Student: What surface of the target does the binder cover? The target is an LpdD-like chaperone-like domain-containing protein from bacteria, and the binder is a 63-residue minibinder.

Target sequence: MKRFPIKISKGRFKIEGLVQEIGQDILVSIWGGTHPHIGAVGIAIPRPSLRNPKKWSATSSNFTFVGHKEDTLVKNISEKLAAQLKRNVVVTAGVHWDGMTSREIKTIRNLAQKISDQILKKILLPHR

Starting binder: SEEERRQRYLRFAERVERRQERFERENAGREDDPKVQGVQQSLTIMLLAALAKANGLDYDPNV

Tutor: Mostly two helices and their adjoining loops. On the target, L85, L120, L124, L125 and P126 offer nonpolar surface, among the polar Q84, K86, D117 and K121, with K10 on a strand. The binder meets them with two helices and its loops. All structures and outcomes here are computed predictions, not measurements.

Student: Binder N55, on the second helix, rests against target L124 and hydrogen-bonds to its backbone. Is N55T a predicted improvement over the incumbent, our best design so far?

Tutor: No, it's a large step backward, with no reliable pose. Threonine is shorter and branches near the backbone, so it may not reach that hydrogen bond.

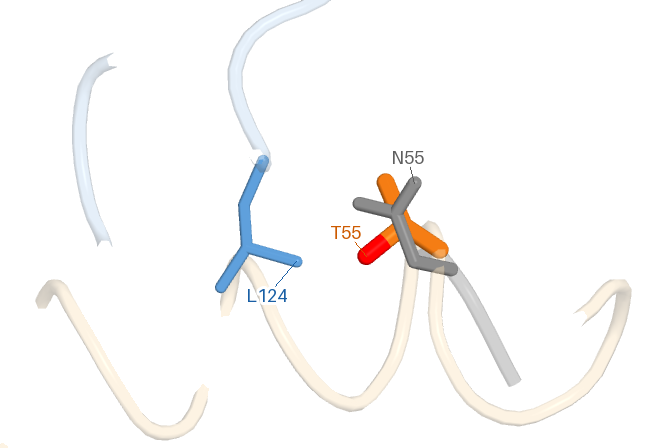
N55T by target L124, overlaid on the earlier pose, with the old side chain gray, the new one orange and target residues blue. Each close-up shows one of several predicted models, with close polar atoms joined by dashes; the text follows the consensus of the predictions, so the two can differ.

Student: The next candidate has L47H, L51M and V63M. Both leucines lie against target K121, and L51 also against L124 and L125. The terminal V63 grazes target W56, K80, A83 and Q84. Stronger or weaker?

Tutor: Much weaker, by prediction, and no convincing complex forms. Disturbing the leucines may spoil the nonpolar fit, but the three changes can't be judged separately.

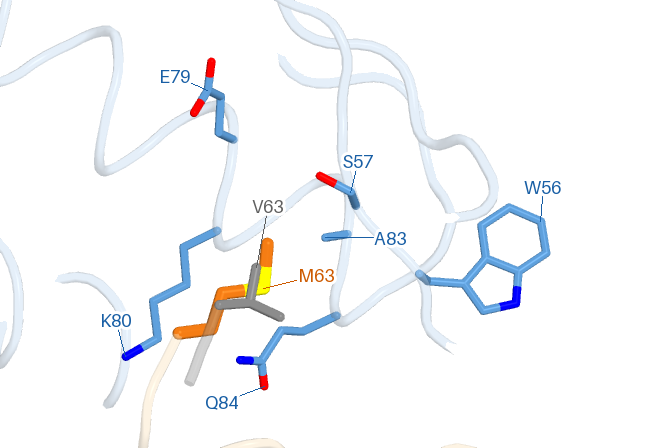
V63M with target W56, K80, A83 and Q84.

Student: Binder E17, on the first helix, packs against target K121 and forms a salt bridge with it. If we make E17D, do we lose affinity?

Tutor: No, we're predicted to gain it, and this becomes the incumbent. D17 keeps the salt bridge without the packing. The shorter acid may hold its charge in place more easily, though the contacts alone don't explain the gain.

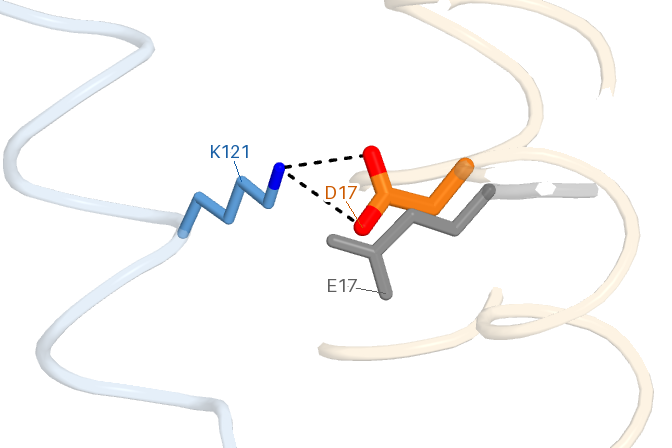
E17D beside target K121.

Student: Binder L48 sits against target D117, L120 and K121, a helical turn from L51. Does L48W with L51V improve on the incumbent?

Tutor: No, it's predicted to be far worse, and its placement is uncertain. Tryptophan may crowd the target helix while valine leaves a gap, so being hydrophobic is apparently not enough.

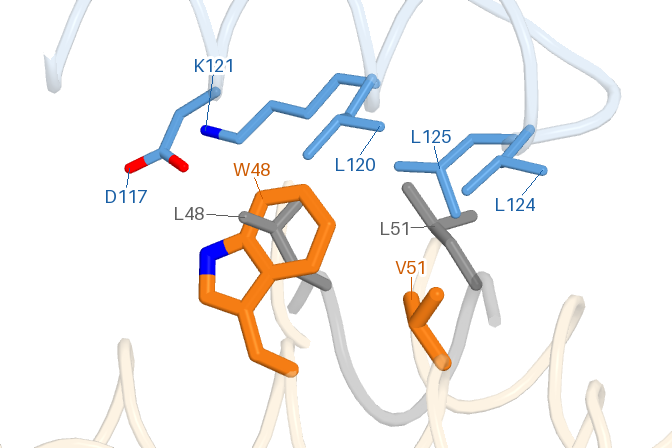
L48W and L51V facing target D117, L120, K121, L124 and L125.

Student: In the binder's tail, D60 hydrogen-bonds through its backbone to target Q84. Is D60T stronger or weaker?

Tutor: Weaker, in the prediction. The backbone bond survives, so the contacts give no clear reason. Aspartate may help shape the tail or suit this lysine-rich target.

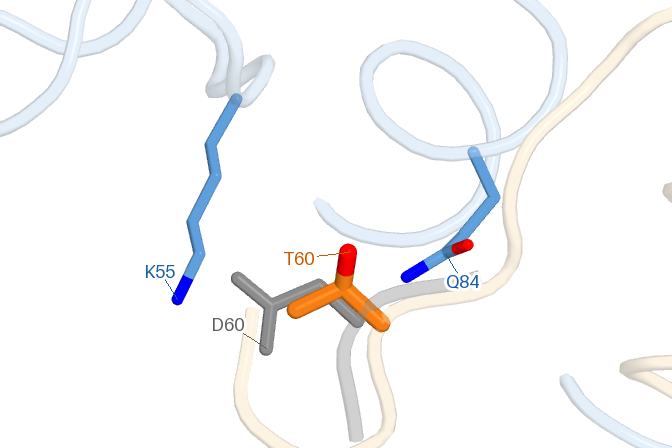
D60T with target K55 and Q84.

Student: Back to binder N55 and its bond to the target L124 backbone. Does N55D cost affinity?

Tutor: Yes, predicted affinity falls, though less than with threonine. D55 still touches L124 but loses the hydrogen bond. Aspartate is nearly asparagine's shape yet cannot donate, which suggests that a backbone carbonyl there needs a donor.

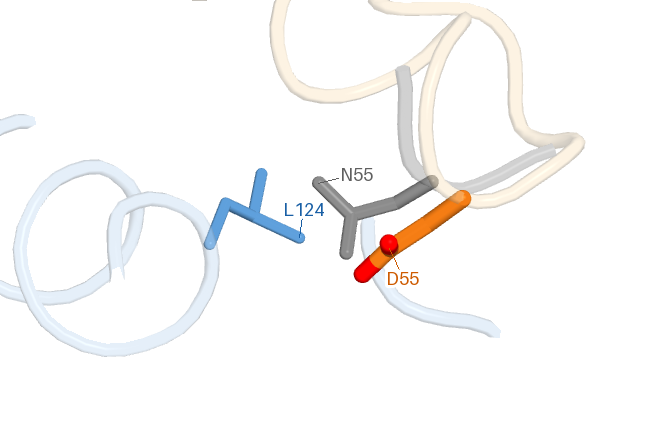
N55D next to target L124.

Student: Binder E26, on the first helix, and Q37 and Q41, on the second, have no lasting target contacts. Are E26R, Q37E and Q41R together an improvement?

Tutor: Yes, a predicted improvement, and all three carry forward. E37 forms a salt bridge with target K10, while neither arginine settles on the target. The new charge pair is a plausible cause, but no candidate isolates it.

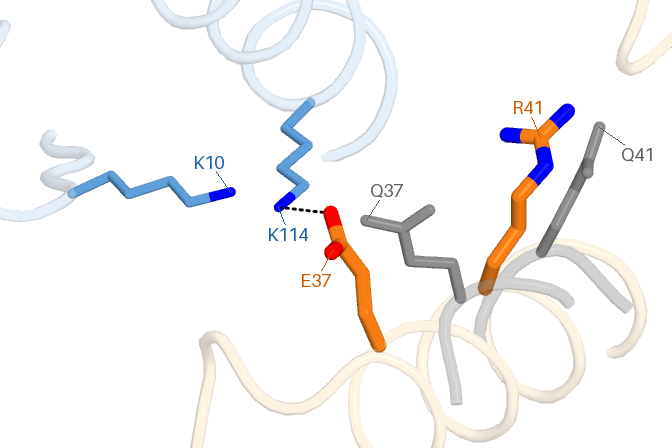
Q37E and Q41R with target K10 and K114.

Student: Now D17L, D58E and Y59K. Binder D17 currently pairs with target K121 and R128, and D58 brushes Q84. Y59 lies on target Q84 and L120 and hydrogen-bonds to D117. Stronger or weaker?

Tutor: Far weaker, as modelled, without a dependable pose. Leucine cannot form salt bridges and lysine lacks tyrosine's flat ring, so either loss could matter.

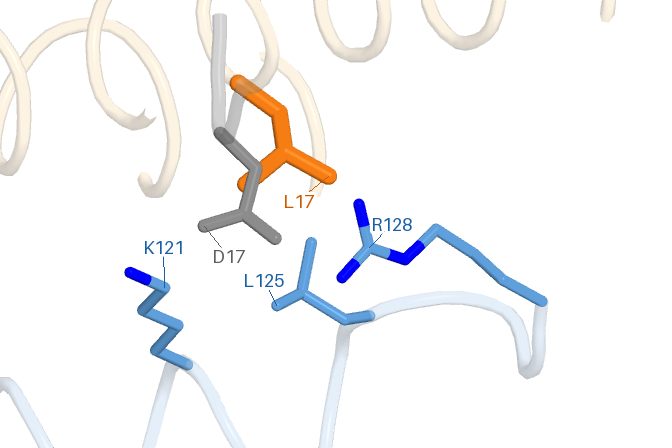
D17L near target K121, L125 and R128.

Student: Suppose we change D17 and Y59 differently, along with D60, whose backbone bonds to target Q84. Do D17H, Y59F and D60Q lose affinity?

Tutor: Yes, predicted affinity drops sharply, and the binding mode is unresolved. Phenylalanine keeps the ring but lacks the hydroxyl that could bond to target D117. Two negative charges go as well, so the cause stays open.

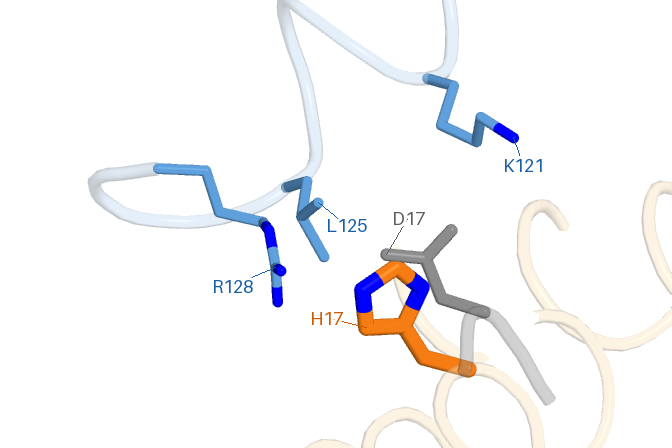
D17H near target K121, L125 and R128.

Student: Binder D32, in the loop between the helices, forms a salt bridge with target K10, and L47 leans on target K121. Is D32E with L47K an improvement?

Tutor: No, the prediction is a big step backward. E32 keeps the salt bridge and adds packing on K10, but K47 puts a positive charge beside K121. That repulsion is the likelier culprit.

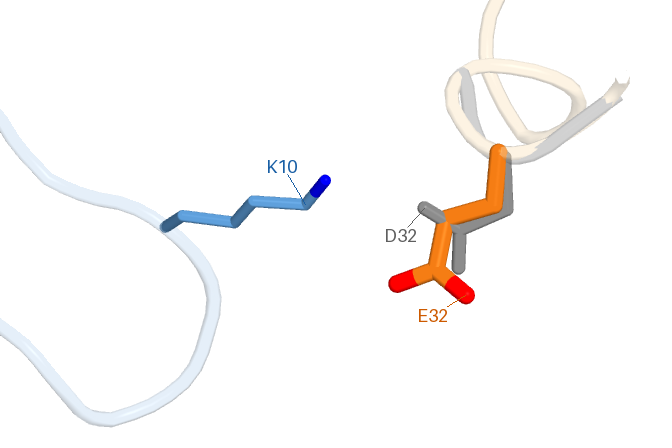
D32E by target K10, with the old binder overlaid on the new pose.

Student: What about D17S, T44R and L57Y? Binder D17 has its salt bridges to target K121 and R128, T44 touches target D117, and L57, in the tail, nestles against target L85 and K86. Stronger or weaker?

Tutor: Predicted to be much weaker, with no trustworthy pose. Serine gives up the charge, and the two larger side chains may not fit. Every candidate that removes the acid at 17 has fared badly, though always with other changes alongside.

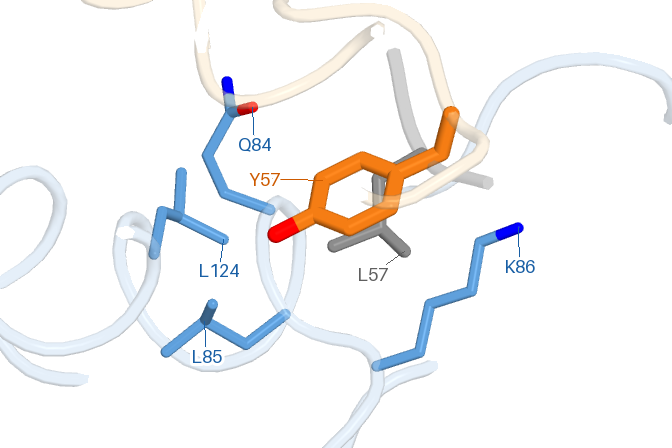
L57Y with target Q84, L85, K86 and L124.

Student: Binder N55 still bonds to the target L124 backbone, and V63 now rests on target K80. If we make N55R and V63I, do we lose affinity?

Tutor: No, predicted affinity rises, and this is the new incumbent. R55 keeps both the bond and the packing at L124, probably because arginine is a donor with ample reach. I63 packs on target Q84, and its backbone bonds to K80. Elsewhere, binder Q20 gains a hydrogen bond to target K121, D32 to the G11 backbone and Y59 to Q113, while binder L51 loses touch with K121. Either change could be responsible.

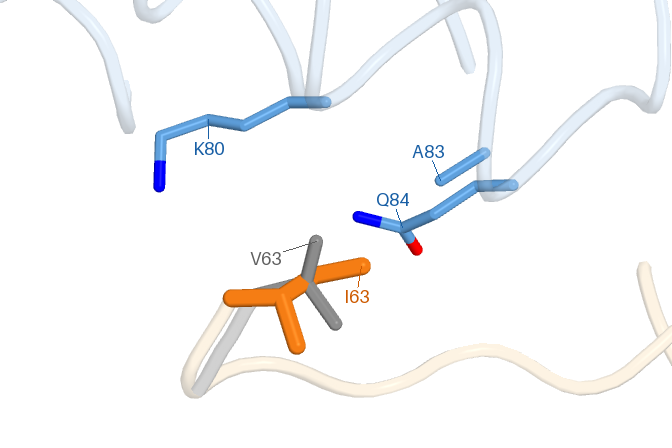
V63I with target K80, A83 and Q84.

Student: Binder L10, on the first helix, contacts target P126, and L51 covers target L124 and L125. Is L10Y with L51I an improvement?

Tutor: No, it's computed to be far worse. Both new residues keep the same partners, so the contacts don't explain it. The ring's bulk or isoleucine's branching may fit less well.

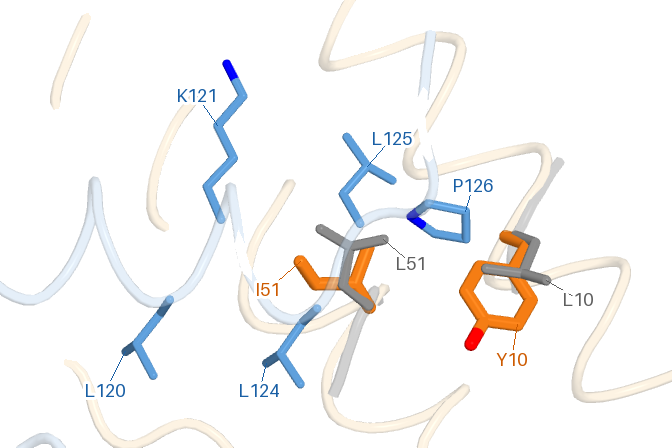
L51I and L10Y with target L120, K121, L124, L125 and P126.

Student: Binder A52, on the second helix, only just reaches target L124. Is A52K stronger or weaker?

Tutor: Much weaker, by prediction. K52 hydrogen-bonds to target Q84, binder D17 now touches target L125, and binder D58 and D60 bond to target W56 and S49, respectively. But binder Y59 loses its bonds to target Q113 and D117, and D32 its bond to G11. The long lysine seems to shift the binder, so new contacts need not mean a better fit.

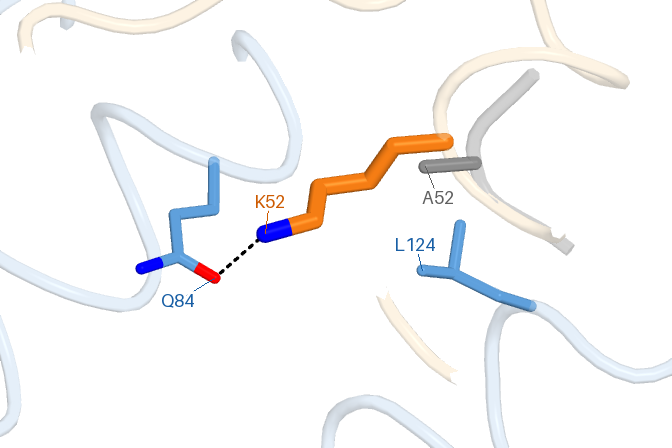
A52K with target Q84 and L124.

Student: Binder L10 sits on target P126, and R55 packs on target L124 and bonds to its backbone. Do L10W and R55W cost affinity?

Tutor: Yes, expected affinity falls steeply. The tryptophans keep those contacts, including the hydrogen bond, but binder D32 loses its bond to target G11 and Y59 its bond to Q113. The bulky rings may displace the binder, so a donor at 55 doesn't guarantee a good result.

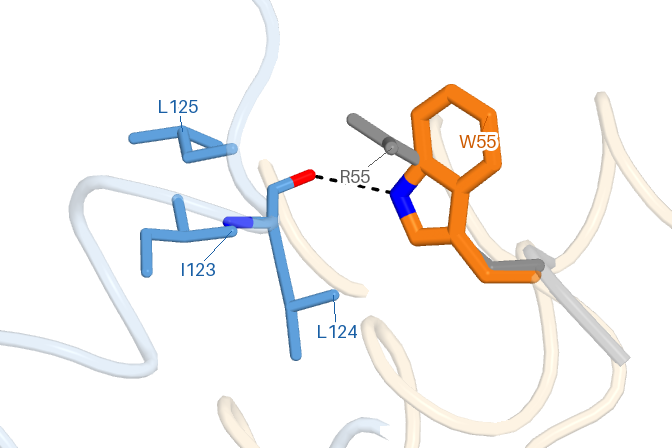
R55W with target I123, L124 and L125.

Student: Binder L47 lies on target K121, L48 on D117, L120 and K121, and L51 on L124 and L125. Is L47D, L48E and L51V an improvement?

Tutor: No, it's a major predicted setback, with no credible pose. Acids might seem to suit K121, but these leucines probably cover its carbon chain and the nonpolar surface nearby. E48 would also face the negative target D117.

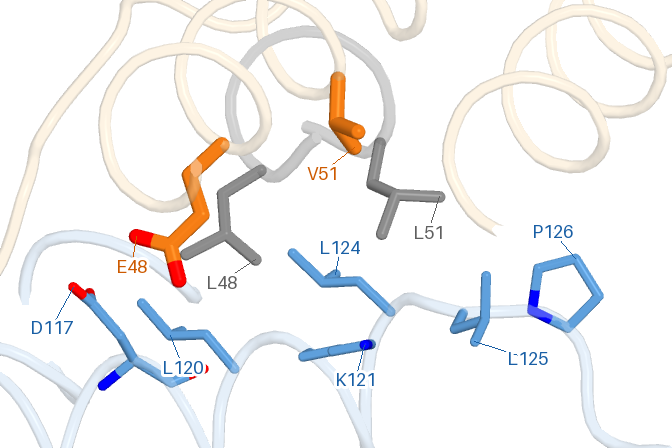
L48E and L51V overlaid on the earlier pose, with target D117, L120, K121, L124, L125 and P126.

Student: Which design comes out best overall?

Tutor: The incumbent carrying E17D, E26R, Q37E, Q41R, N55R and V63I. It is predicted to bind far better than the start, with a confidently modelled interface.

Final binder: SEEERRQRYLRFAERVDRRQERFERRNAGREDDPKVEGVQRSLTIMLLAALAKARGLDYDPNI

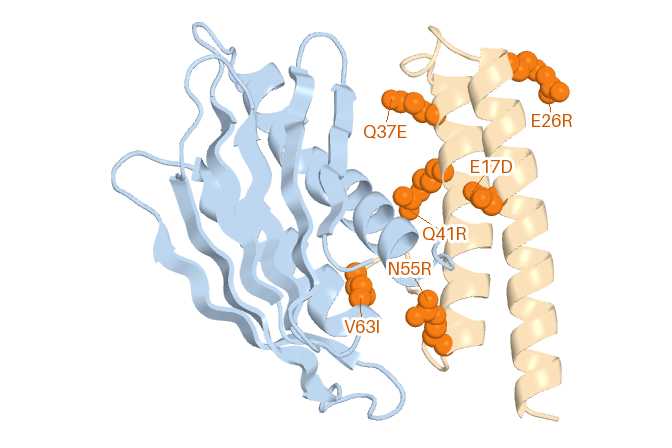
The final complex, with the target pale blue, the binder pale orange and side chains that differ from the start as orange spheres.

Student: So what does this target want from a binder?

Tutor: The predictions favor leucines at binder 47, 48 and 51, covering target L120, K121, L124 and L125, flanked by L10 on target P126 and L57 on target L85 and K86. Position 52 does better with alanine than lysine. At 55, they favor a slender hydrogen-bond donor, arginine or asparagine, that reaches the target L124 backbone.

Around that core, they favor acids facing target lysines: D17 toward K121, and D32 and E37 toward K10, with E37 also reaching K114 in the final model. In the binder's tail, Y59 offers a ring for packing and a hydroxyl for target Q113 and D117, while D60 and I63 bond through their backbones to target Q84 and K80.

They disfavor charges in the leucine patch, especially a positive one beside target K121, along with bulky rings at binder 10, 48 or 55 and loss of the acid at 17. The evidence is most direct for the single changes at 17, 52, 55 and 60, and the rest is inferred from contacts and combined changes.